# An antibody Fv against an ArsR family regulator

The starting design was an antibody Fv modelled against an ArsR family transcriptional regulator from the Rhizobium/Agrobacterium group, lying across a helix and neighbouring loops. All structures and binding effects described here come from computation, not from measurement.

Target sequence: MSLSHSRRNQFVRLSSELLDAMANAQRLAILSILIGEEISVGSLSKRIGLSQSALSQHLSRLRSAGLVVTRRDAQTIYYRCEDSGVKQLVATLSELFPSKTPPASFGV

Starting design: VH: QVQLVQSGAEVKKPGSSVKVSCKASGGNFSDYVIIWVRQAPGQGLEWMGRIFVSTGITNYAQKFQGRVTITADKSTTTAYMELSSLRSEDTAVYYCARAEQDILAWYFVDWGQGTLVTVSS VL: DIQMTQSPSTLSASVGDRVTITCRASQSINYVLAWYQQKPGKAPKLLIYKAKYLQSGVPSRFSGSGSGTEFTLTISSLQPDDFATYYCQQSWNKPFTFGQGTKLEIK

Predicted complex (target, then binder):
């Protein structure tokens, strides 16, 4: 088995996992905020226009995919995204689908 | 329509602190991201940090970490930048600005008029 | 930190000239670049965001191009009002950083 076959299999698997986690309008919107700022569930819920319950489900899926991390400060949980792959994909998508000004929050 | 009006010029001694205010009008202050930039005489622009007014979350350039504090008061629609342990090289015009975001890109749209801070013995 | 290097540092030109100012990033910043104009004693004014999009109220003689590490600001026909210092600014990574500036002098 050549080294190029092993690299191709890993590329396909990792790319598919990343794209699957991102292939949802709400999760993509969440990620586009989290790559630019660290934010609590409550504040993010207002920004996205989702109930905290619905938002928590999406955050759980992103967390299990390894795309977001958390930090606790007293009773508040904050989320952020530090994944360079997510950042580069979002940049590419925003160039493919240009907008003059992105909304500060969705759905409000 | 958004306007940012800063506090007046200040003369400070080395080792002291300065707190510059930035009063916003127009639009919804709670949705603002306020950044602070300084410009030493005859020099370029230097980003100091930002605050998301909605959450109170701040980010500081490492150069200023430990000396700068950026805050916002929603009730007075005013942001503040405090710089401590002043030195002569902190002599600069300090600007606040309202940042906008286009997905990943941050750019500074509405600027205050600037506040000259002079640090001299 | 991402360093932004502008060239030239000073540029002299005549009214009507086509002027190009270059900004180079120390690493790829994709399209995440803005241009500002600053006149003496005034705050900076946003000209261009996302490398090529013109801010509202900015004259159409201003344009921007580039991606990755190399970017240009072009003034197609220089006017007397364009005497100023120009700065590029990246926001790909914190801290957000500016170029050292290009002073445009009118002959």
């Amino acid at each position: 088995m050549s080294l190029s076959h092993s690299r191709r299999n890993q590329f396909v698997r990792l790319s598919s996992e990343l794209l699957d986690a991102m292939a949802n309008a709400q999760r993509l919107a969440i990620l586009s905020i989290l790559i630019g700022e660290e934010i609590s569930v409550g504040s993010l819920s207002k920004r996205i226009g989702l109930s905290q319950s619905a938002l928590s489900q999406h955050l759980s899926r992103l967390r299990s995919a390894g795309l977001v991390v958390t930090r606790r400060d007293a009773q508040t949980i904050y989320y952020r995204c530090e994944d360079s792959g997510v950042k580069q994909l979002v940049a590419t998508l925003s160039e493919l689908f240009p907008s003059k000004t992105p909304p500060a929050s969705f759905g409000v | 329509q958004v306007q940012l009006v800063q506090s007046g010029a200040e003369v400070k001694k080395p080792g002291s602190s300065v707190k510059v205010s930035c009063k916003a009008s127009g639009g919804n202050f709670s949705d603002y991201v306020i950044i602070w930039v300084r410009q030493a005489p005859g020099q370029g622009l230097e980003w100091m940090g930002r605050i998301f007014v909605s959450t109170g979350i701040t980010n500081y350039a490492q150069k200023f970490q430990g000396r700068v504090t950026i805050t916002a008061d929603k009730s007075t629609t005013t942001a503040y930048m405090e710089l401590s342990s002043l030195r002569s090289e902190d002599t600069a015009v300090y600007y606040c600005a309202r940042a906008e975001q286009d997905i990943l890109a941050w750019y500074f749209v509405d600027w205050g008029q600037g506040t000259l801070v002079t640090v001299s013995s | 930190d991402i360093q932004m290097t502008q060239s030239p540092s000073t540029l002299s030109a005549s009214v009507g000239d086509r002027v190009t100012i270059t900004c180079r990033a120390s690493q790829s910043i994709n399209y995440v670049l803005a241009w500002y104009q600053q006149k003496p004693g005034k705050a900076p004014k946003l000209l261009i965001y996302k490398a090529k999009y013109l801010q509202s109220g900015v004259p159409s003689r201003f344009s921007g191009s580039g991606s990755g590490t190399e970017f240009t600001l072009t003034i197609s026909s220089l006017q007397p009002d364009d005497f100023a210092t120009y700065y590029c600014q990246q926001s790909w990574n914190k801290p957000f950083t500016f170029g050292q500036g290009t002073k445009l002098e009118i002959k």

Binder residues are marked HC (heavy chain) or LC (light chain), and unmarked residues belong to the target. Numbering runs sequentially along each chain and follows no antibody scheme.

In CDR-H3, HC L104 nestled against target I35, V90 and A91, HC I103 met S94, and HC D102 met S99. In CDR-H2, HC R50 hydrogen-bonded to the G36 backbone, while HC F52 and HC I57 rested on E37 and I39. LC Y31, LC W92 and LC N93 lined the helix from K87 to S94, and LC Y49 lay against K100.

## CDR-H3 and its surroundings

The first mutant, HC L104D, put an acid in place of the leucine touching I35, V90 and A91. Under this substitution, the interface was predicted to become weaker. No reliable pose emerged, but a carboxylate would probably pay dearly for shedding water among these nonpolar residues.

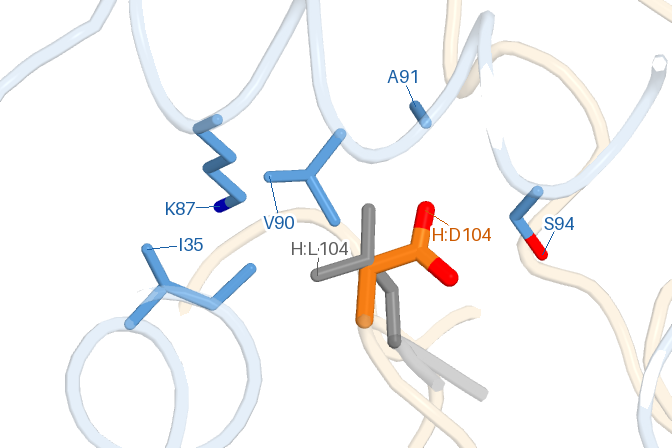
HC L104D, with the old side chain in gray, the new one in orange, and target I35, K87, V90, A91 and S94 in blue. These views use one predicted model apiece and draw its polar contacts as dashes; the discussion ignores those that don't recur across predictions.

HC D102F + HC Y107T replaced the aspartate against S99 and a tyrosine that grazed K100. Predicted binding was worse than that of the starting design. The complex could not be modelled with confidence, and the pair did not reveal what each substitution contributed.

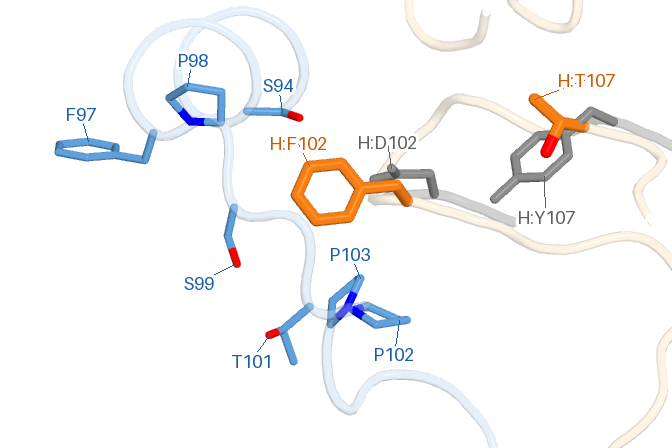
HC D102F + HC Y107T near target S94, F97, S99 and P102.

HC D102L changed only the aspartate beside S99, to a hydrophobic residue of similar shape. The prediction was reduced binding. No dependable pose was available, though leucine may have been a poor partner for this polar stretch of loop.

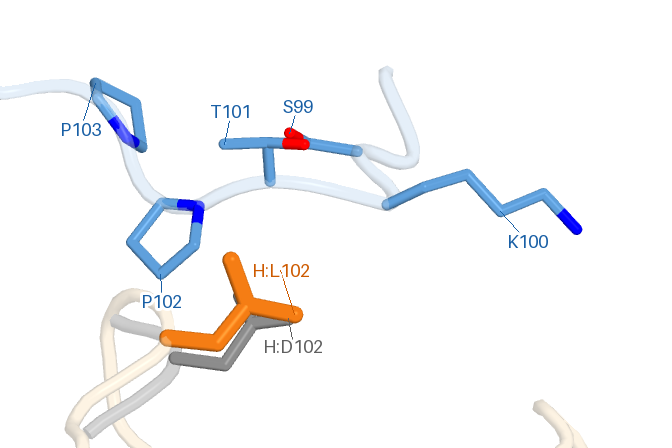
HC D102L beside the target loop from S99 to P103.

HC Q101R lengthened a side chain that had only brushed T101 and gave it a positive charge. It was predicted to be an improvement and was carried forward. In a shifted pose, the arginine hydrogen-bonded to the backbone of S32 and I33, lay against I33 and G36, and formed a salt bridge with E37. Guanidinium suits both carboxylates and the carbonyls exposed at a helix end, which probably outweighed repulsion from nearby target R47.

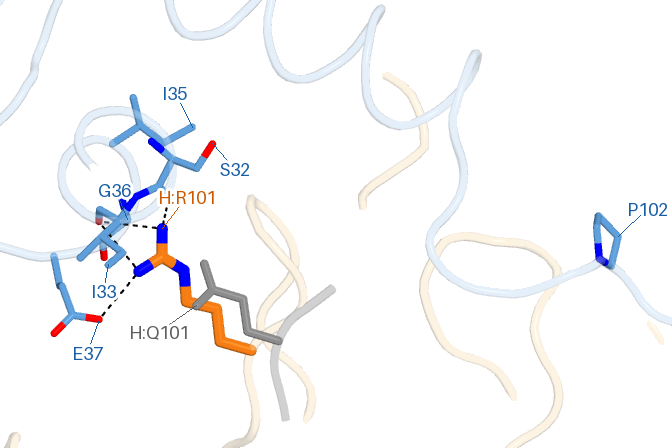
HC Q101R with target S32, I33, G36 and E37.

HC Y32F removed the hydroxyl from a CDR-H1 tyrosine with no lasting target contact. The modelled interface became neither stronger nor weaker than in the best design so far, and tyrosine stayed. Phenylalanine also stood clear of the target, which likely explained the indifference.

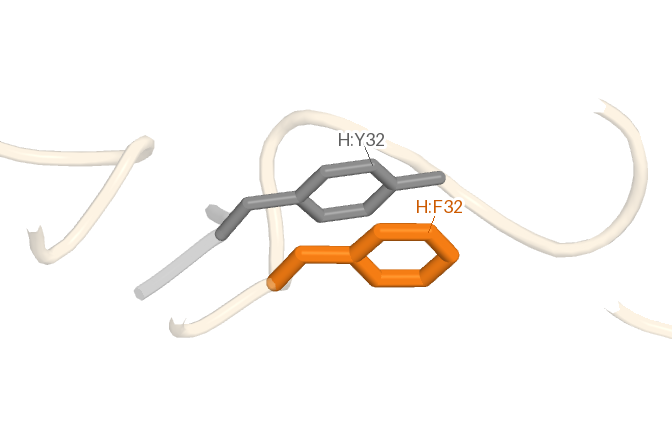
HC Y32F, with no target residue close enough to draw.

HC I103T made a polar residue of the isoleucine now skimming S32, V90 and S94. Computed binding was on par with that of the best design so far, so the substitution was not kept. Threonine rested on S94 and hydrogen-bonded to it, perhaps merely repaying the bonds it had lost to water.

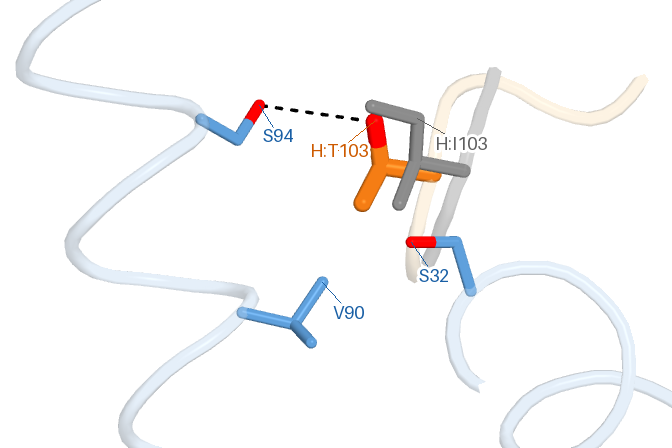
HC I103T with target S32, V90 and S94.

HC D102S shortened and neutralized the aspartate, which by now hydrogen-bonded to S99. The prediction called for reduced binding. The pose moved, and serine made only glancing contact with P103. A small hydroxyl apparently could not supply the reach or charge of the carboxylate.

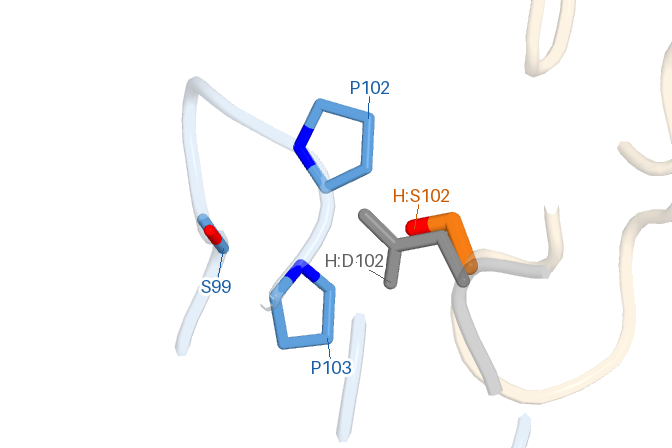
HC D102S with target S99, P102 and P103.

HC R101S cut back the arginine engaging S32, I33, G36 and E37. It was a likely setback for modelled binding. Serine held no persistent contact, supporting the inference that this position needed a long, positive side chain to reach the helix end and E37.

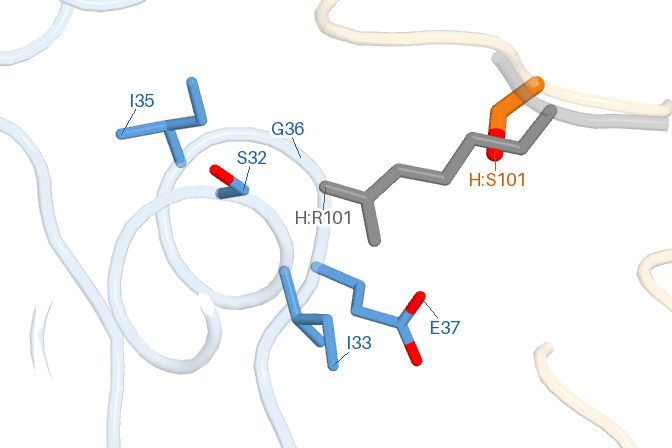
HC R101S with target S32, I33, G36 and E37.

## CDR-H2 and the S99–P103 loop

HC S54Y + LC Y49E enlarged a serine that had no stable contact and replaced a framework tyrosine then hydrogen-bonded to K100. The interface was predicted to become stronger, and both substitutions joined HC Q101R. HC Y54 reached S43, LC E49 formed a salt bridge with K100, and LC K52 settled against P103. Added surface and charge pairing were both plausible causes, but neither was tested alone.

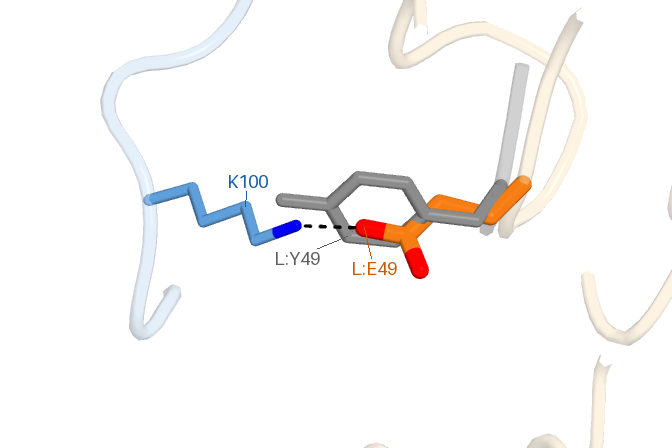
LC Y49E with target K100.

HC F52T exchanged the aromatic ring lying on E37 for a small, branched side chain. Predicted binding was far worse than that of the best design so far. Threonine lost touch with the target, although HC R50 regained its hydrogen bond to the G36 backbone. The ring probably provided a broad surface that threonine could not match.

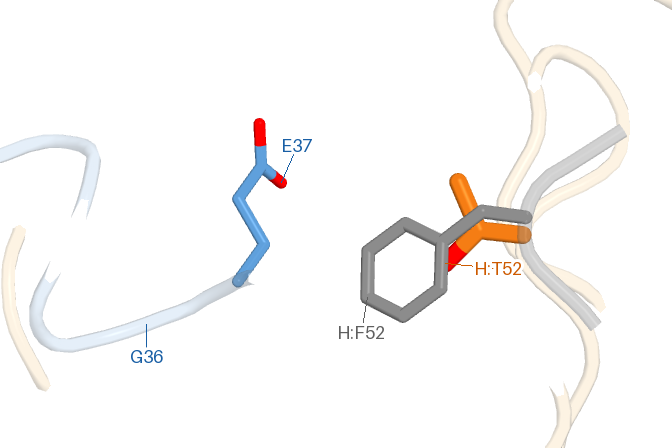
HC F52T with target G36 and E37.

HC D102N kept the shape of the aspartate bonded to S99 but removed its charge. The computed result was sharply reduced binding, with no trustworthy pose. Since leucine and serine had also fallen short, the negative charge itself seemed important. Attraction to nearby K100 was one possibility, although HC D102 showed no salt bridge.

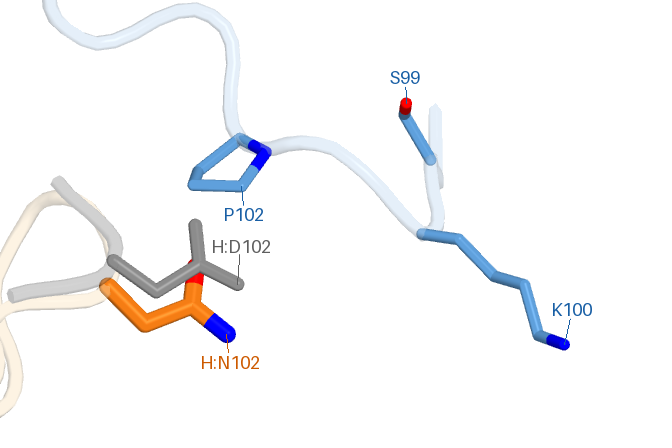
HC D102N with target S99, K100 and P102.

HC I57D + LC N93Y altered an isoleucine now resting on E38 and Y78 and an asparagine hydrogen-bonded to K87. The pair was predicted to be a major setback. HC D57 hydrogen-bonded to S43, which HC T55 also met, while LC Y93 scarcely reached K87 and LC Y53 left K100. An acid near E38 and the lost bond to K87 could each have been costly, but their shares could not be separated.

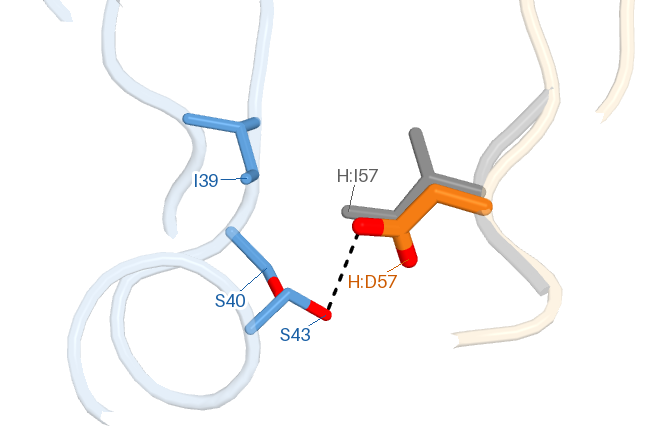
HC I57D with target I39, S40 and S43, the old binder laid onto the new pose.

## Along the K87–E95 helix

LC N30R placed arginine at a CDR-L1 position in faint contact with A91 and E95. The modelled interface became stronger, and this mutant became the best design so far. Arginine lay along A91, hydrogen-bonded to Q88 and T92, and formed a salt bridge with E95. Elsewhere, HC Y54 gained hydrogen bonds to E37 and R47. The arginine's length and charge probably let it engage successive turns of the helix.

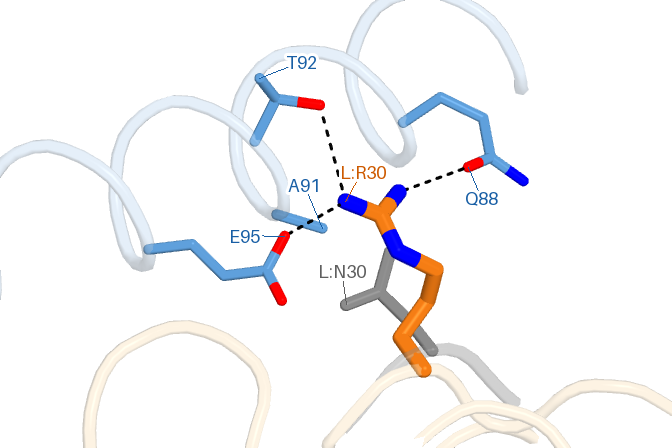
LC N30R with target Q88, A91, T92 and E95.

HC L104I moved a branch of the side chain seated on I35, V90 and A91. Expected binding matched that of the best design so far, and leucine was retained. Isoleucine kept I35 and A91 and traded V90 for K87. Other contacts reshuffled, with HC I103 gaining S94 and HC Y54 losing its hydrogen bonds. Set beside the aspartate mutant, this suggested that hydrophobicity mattered more than exact shape.

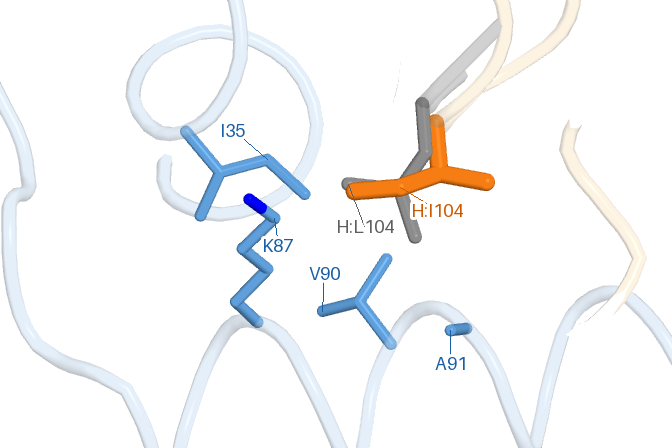
HC L104I with target I35, K87, V90 and A91.

LC N93W put a bulky ring in place of the amide bonded to K87. The prediction was weaker binding. Tryptophan lay against K87, as did HC L104, but the hydrogen bond was gone. Nonpolar contact seemed a poor exchange for that bond, consistent with the earlier pair containing LC N93Y.

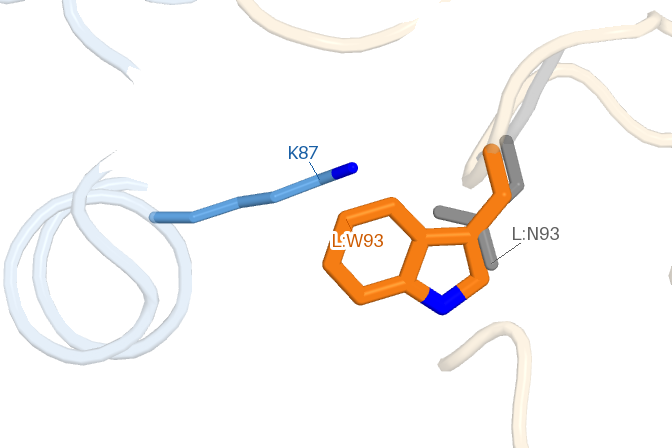
LC N93W with target K87.

## Around I35, G36 and E37

HC F52K offered a positive charge to E37 in place of the ring resting on it. It was a likely setback for predicted binding. Lysine did form the salt bridge, but the pose shifted. LC Y31 gained contact with S94, while HC Y54 lost its bonds to E37 and R47 and HC I57 left E38. As with threonine, removing the ring appeared to remove a useful support.

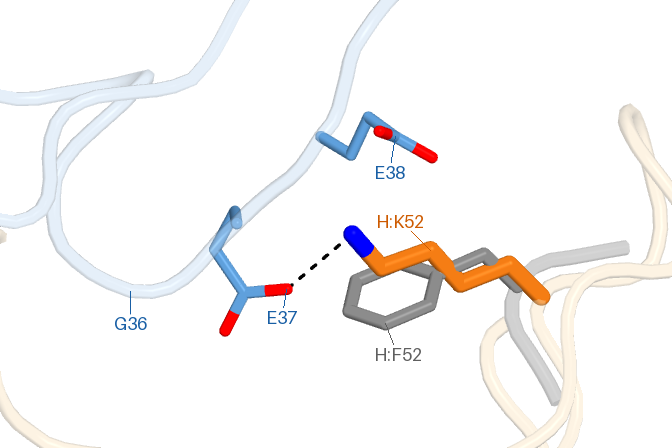
HC F52K with target G36, E37 and E38.

HC L104R + LC W92Y changed the leucine on I35, V90 and A91, along with a tryptophan that covered K87, Q88 and A91 and made a backbone hydrogen bond to K87. The interface was predicted to become much weaker, and no credible pose resulted. A charge in the nonpolar patch was a plausible cause, but the smaller aromatic ring may also have contributed.

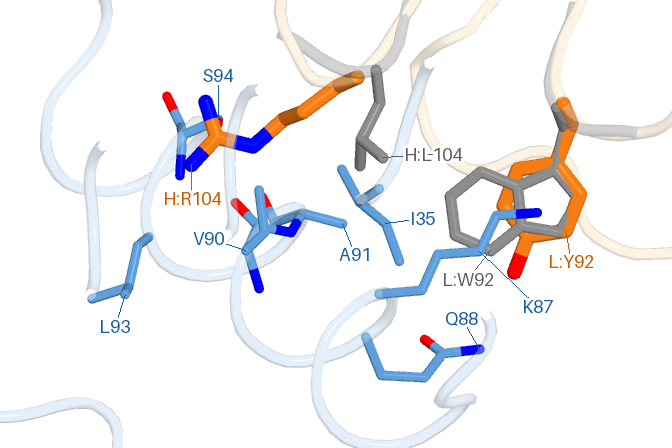
HC L104R + LC W92Y laid onto the earlier design's pose, with target I35, K87, Q88, V90 and A91.

HC R50H shortened an arginine that only lightly touched G36. Computed binding was worse than that of the best design so far. Histidine made no lasting contact, and although HC Y54 reached S43 and HC L104 reached K87, HC R101 lost its hold on S32 and I33. HC R50 may therefore have acted indirectly, by helping to position CDR-H3.

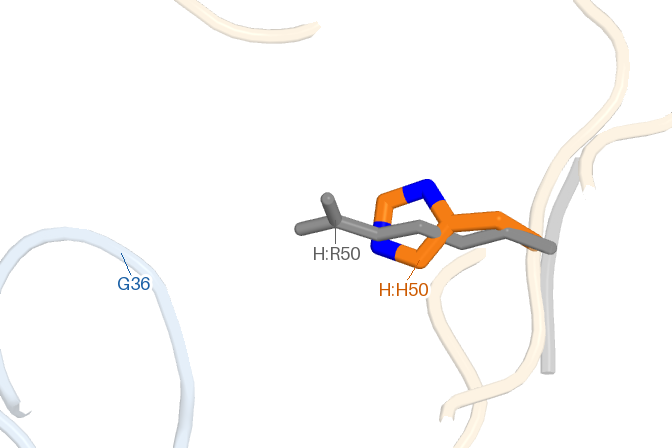
HC R50H with target G36.

## The interface as a whole

The best design overall carried HC S54Y + HC Q101R + LC N30R + LC Y49E. It was predicted to bind far better than the starting design, and its interface was modelled with moderate confidence.

Final design: VH: QVQLVQSGAEVKKPGSSVKVSCKASGGNFSDYVIIWVRQAPGQGLEWMGRIFVYTGITNYAQKFQGRVTITADKSTTTAYMELSSLRSEDTAVYYCARAERDILAWYFVDWGQGTLVTVSS VL: DIQMTQSPSTLSASVGDRVTITCRASQSIRYVLAWYQQKPGKAPKLLIEKAKYLQSGVPSRFSGSGSGTEFTLTISSLQPDDFATYYCQQSWNKPFTFGQGTKLEIK

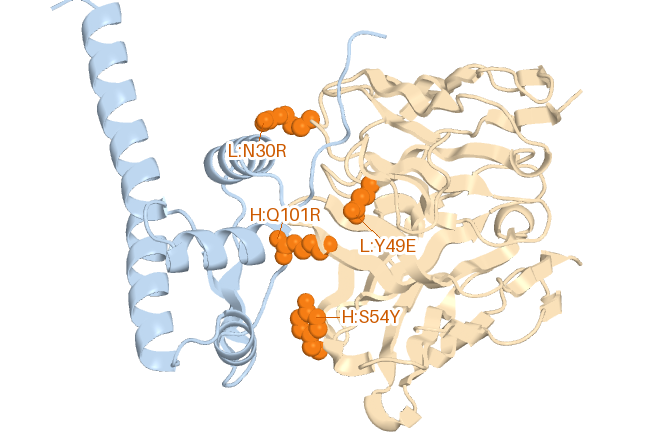
The whole final complex, with the target in pale blue, the binder in pale orange, and side chains that differ from the start as orange spheres.

The predictions favored a hydrophobic centre surrounded by well-placed charges. At the centre, leucine or isoleucine at HC 104 covered the patch around I35 and A91, with LC Y31 and LC W92 along the adjoining helix. Arginine suited HC 101, where it reached E37 and the backbone of S32 and I33, and LC 30, where it spanned Q88 to E95. The models also preferred aspartate at HC 102 beside S99, phenylalanine at HC 52 over E37, asparagine at LC 93 for K87, and a supporting arginine at HC 50. Tyrosine at HC 54 and glutamate at LC 49, opposite K100, were favored as a pair.

The predictions argued against charging HC 104, neutralizing HC 102, shortening HC 101 or HC 50, and placing a bulky ring at LC 93. They also argued against giving up the ring at HC 52, even for a salt bridge: new contacts tended to be favored when the surrounding ones survived.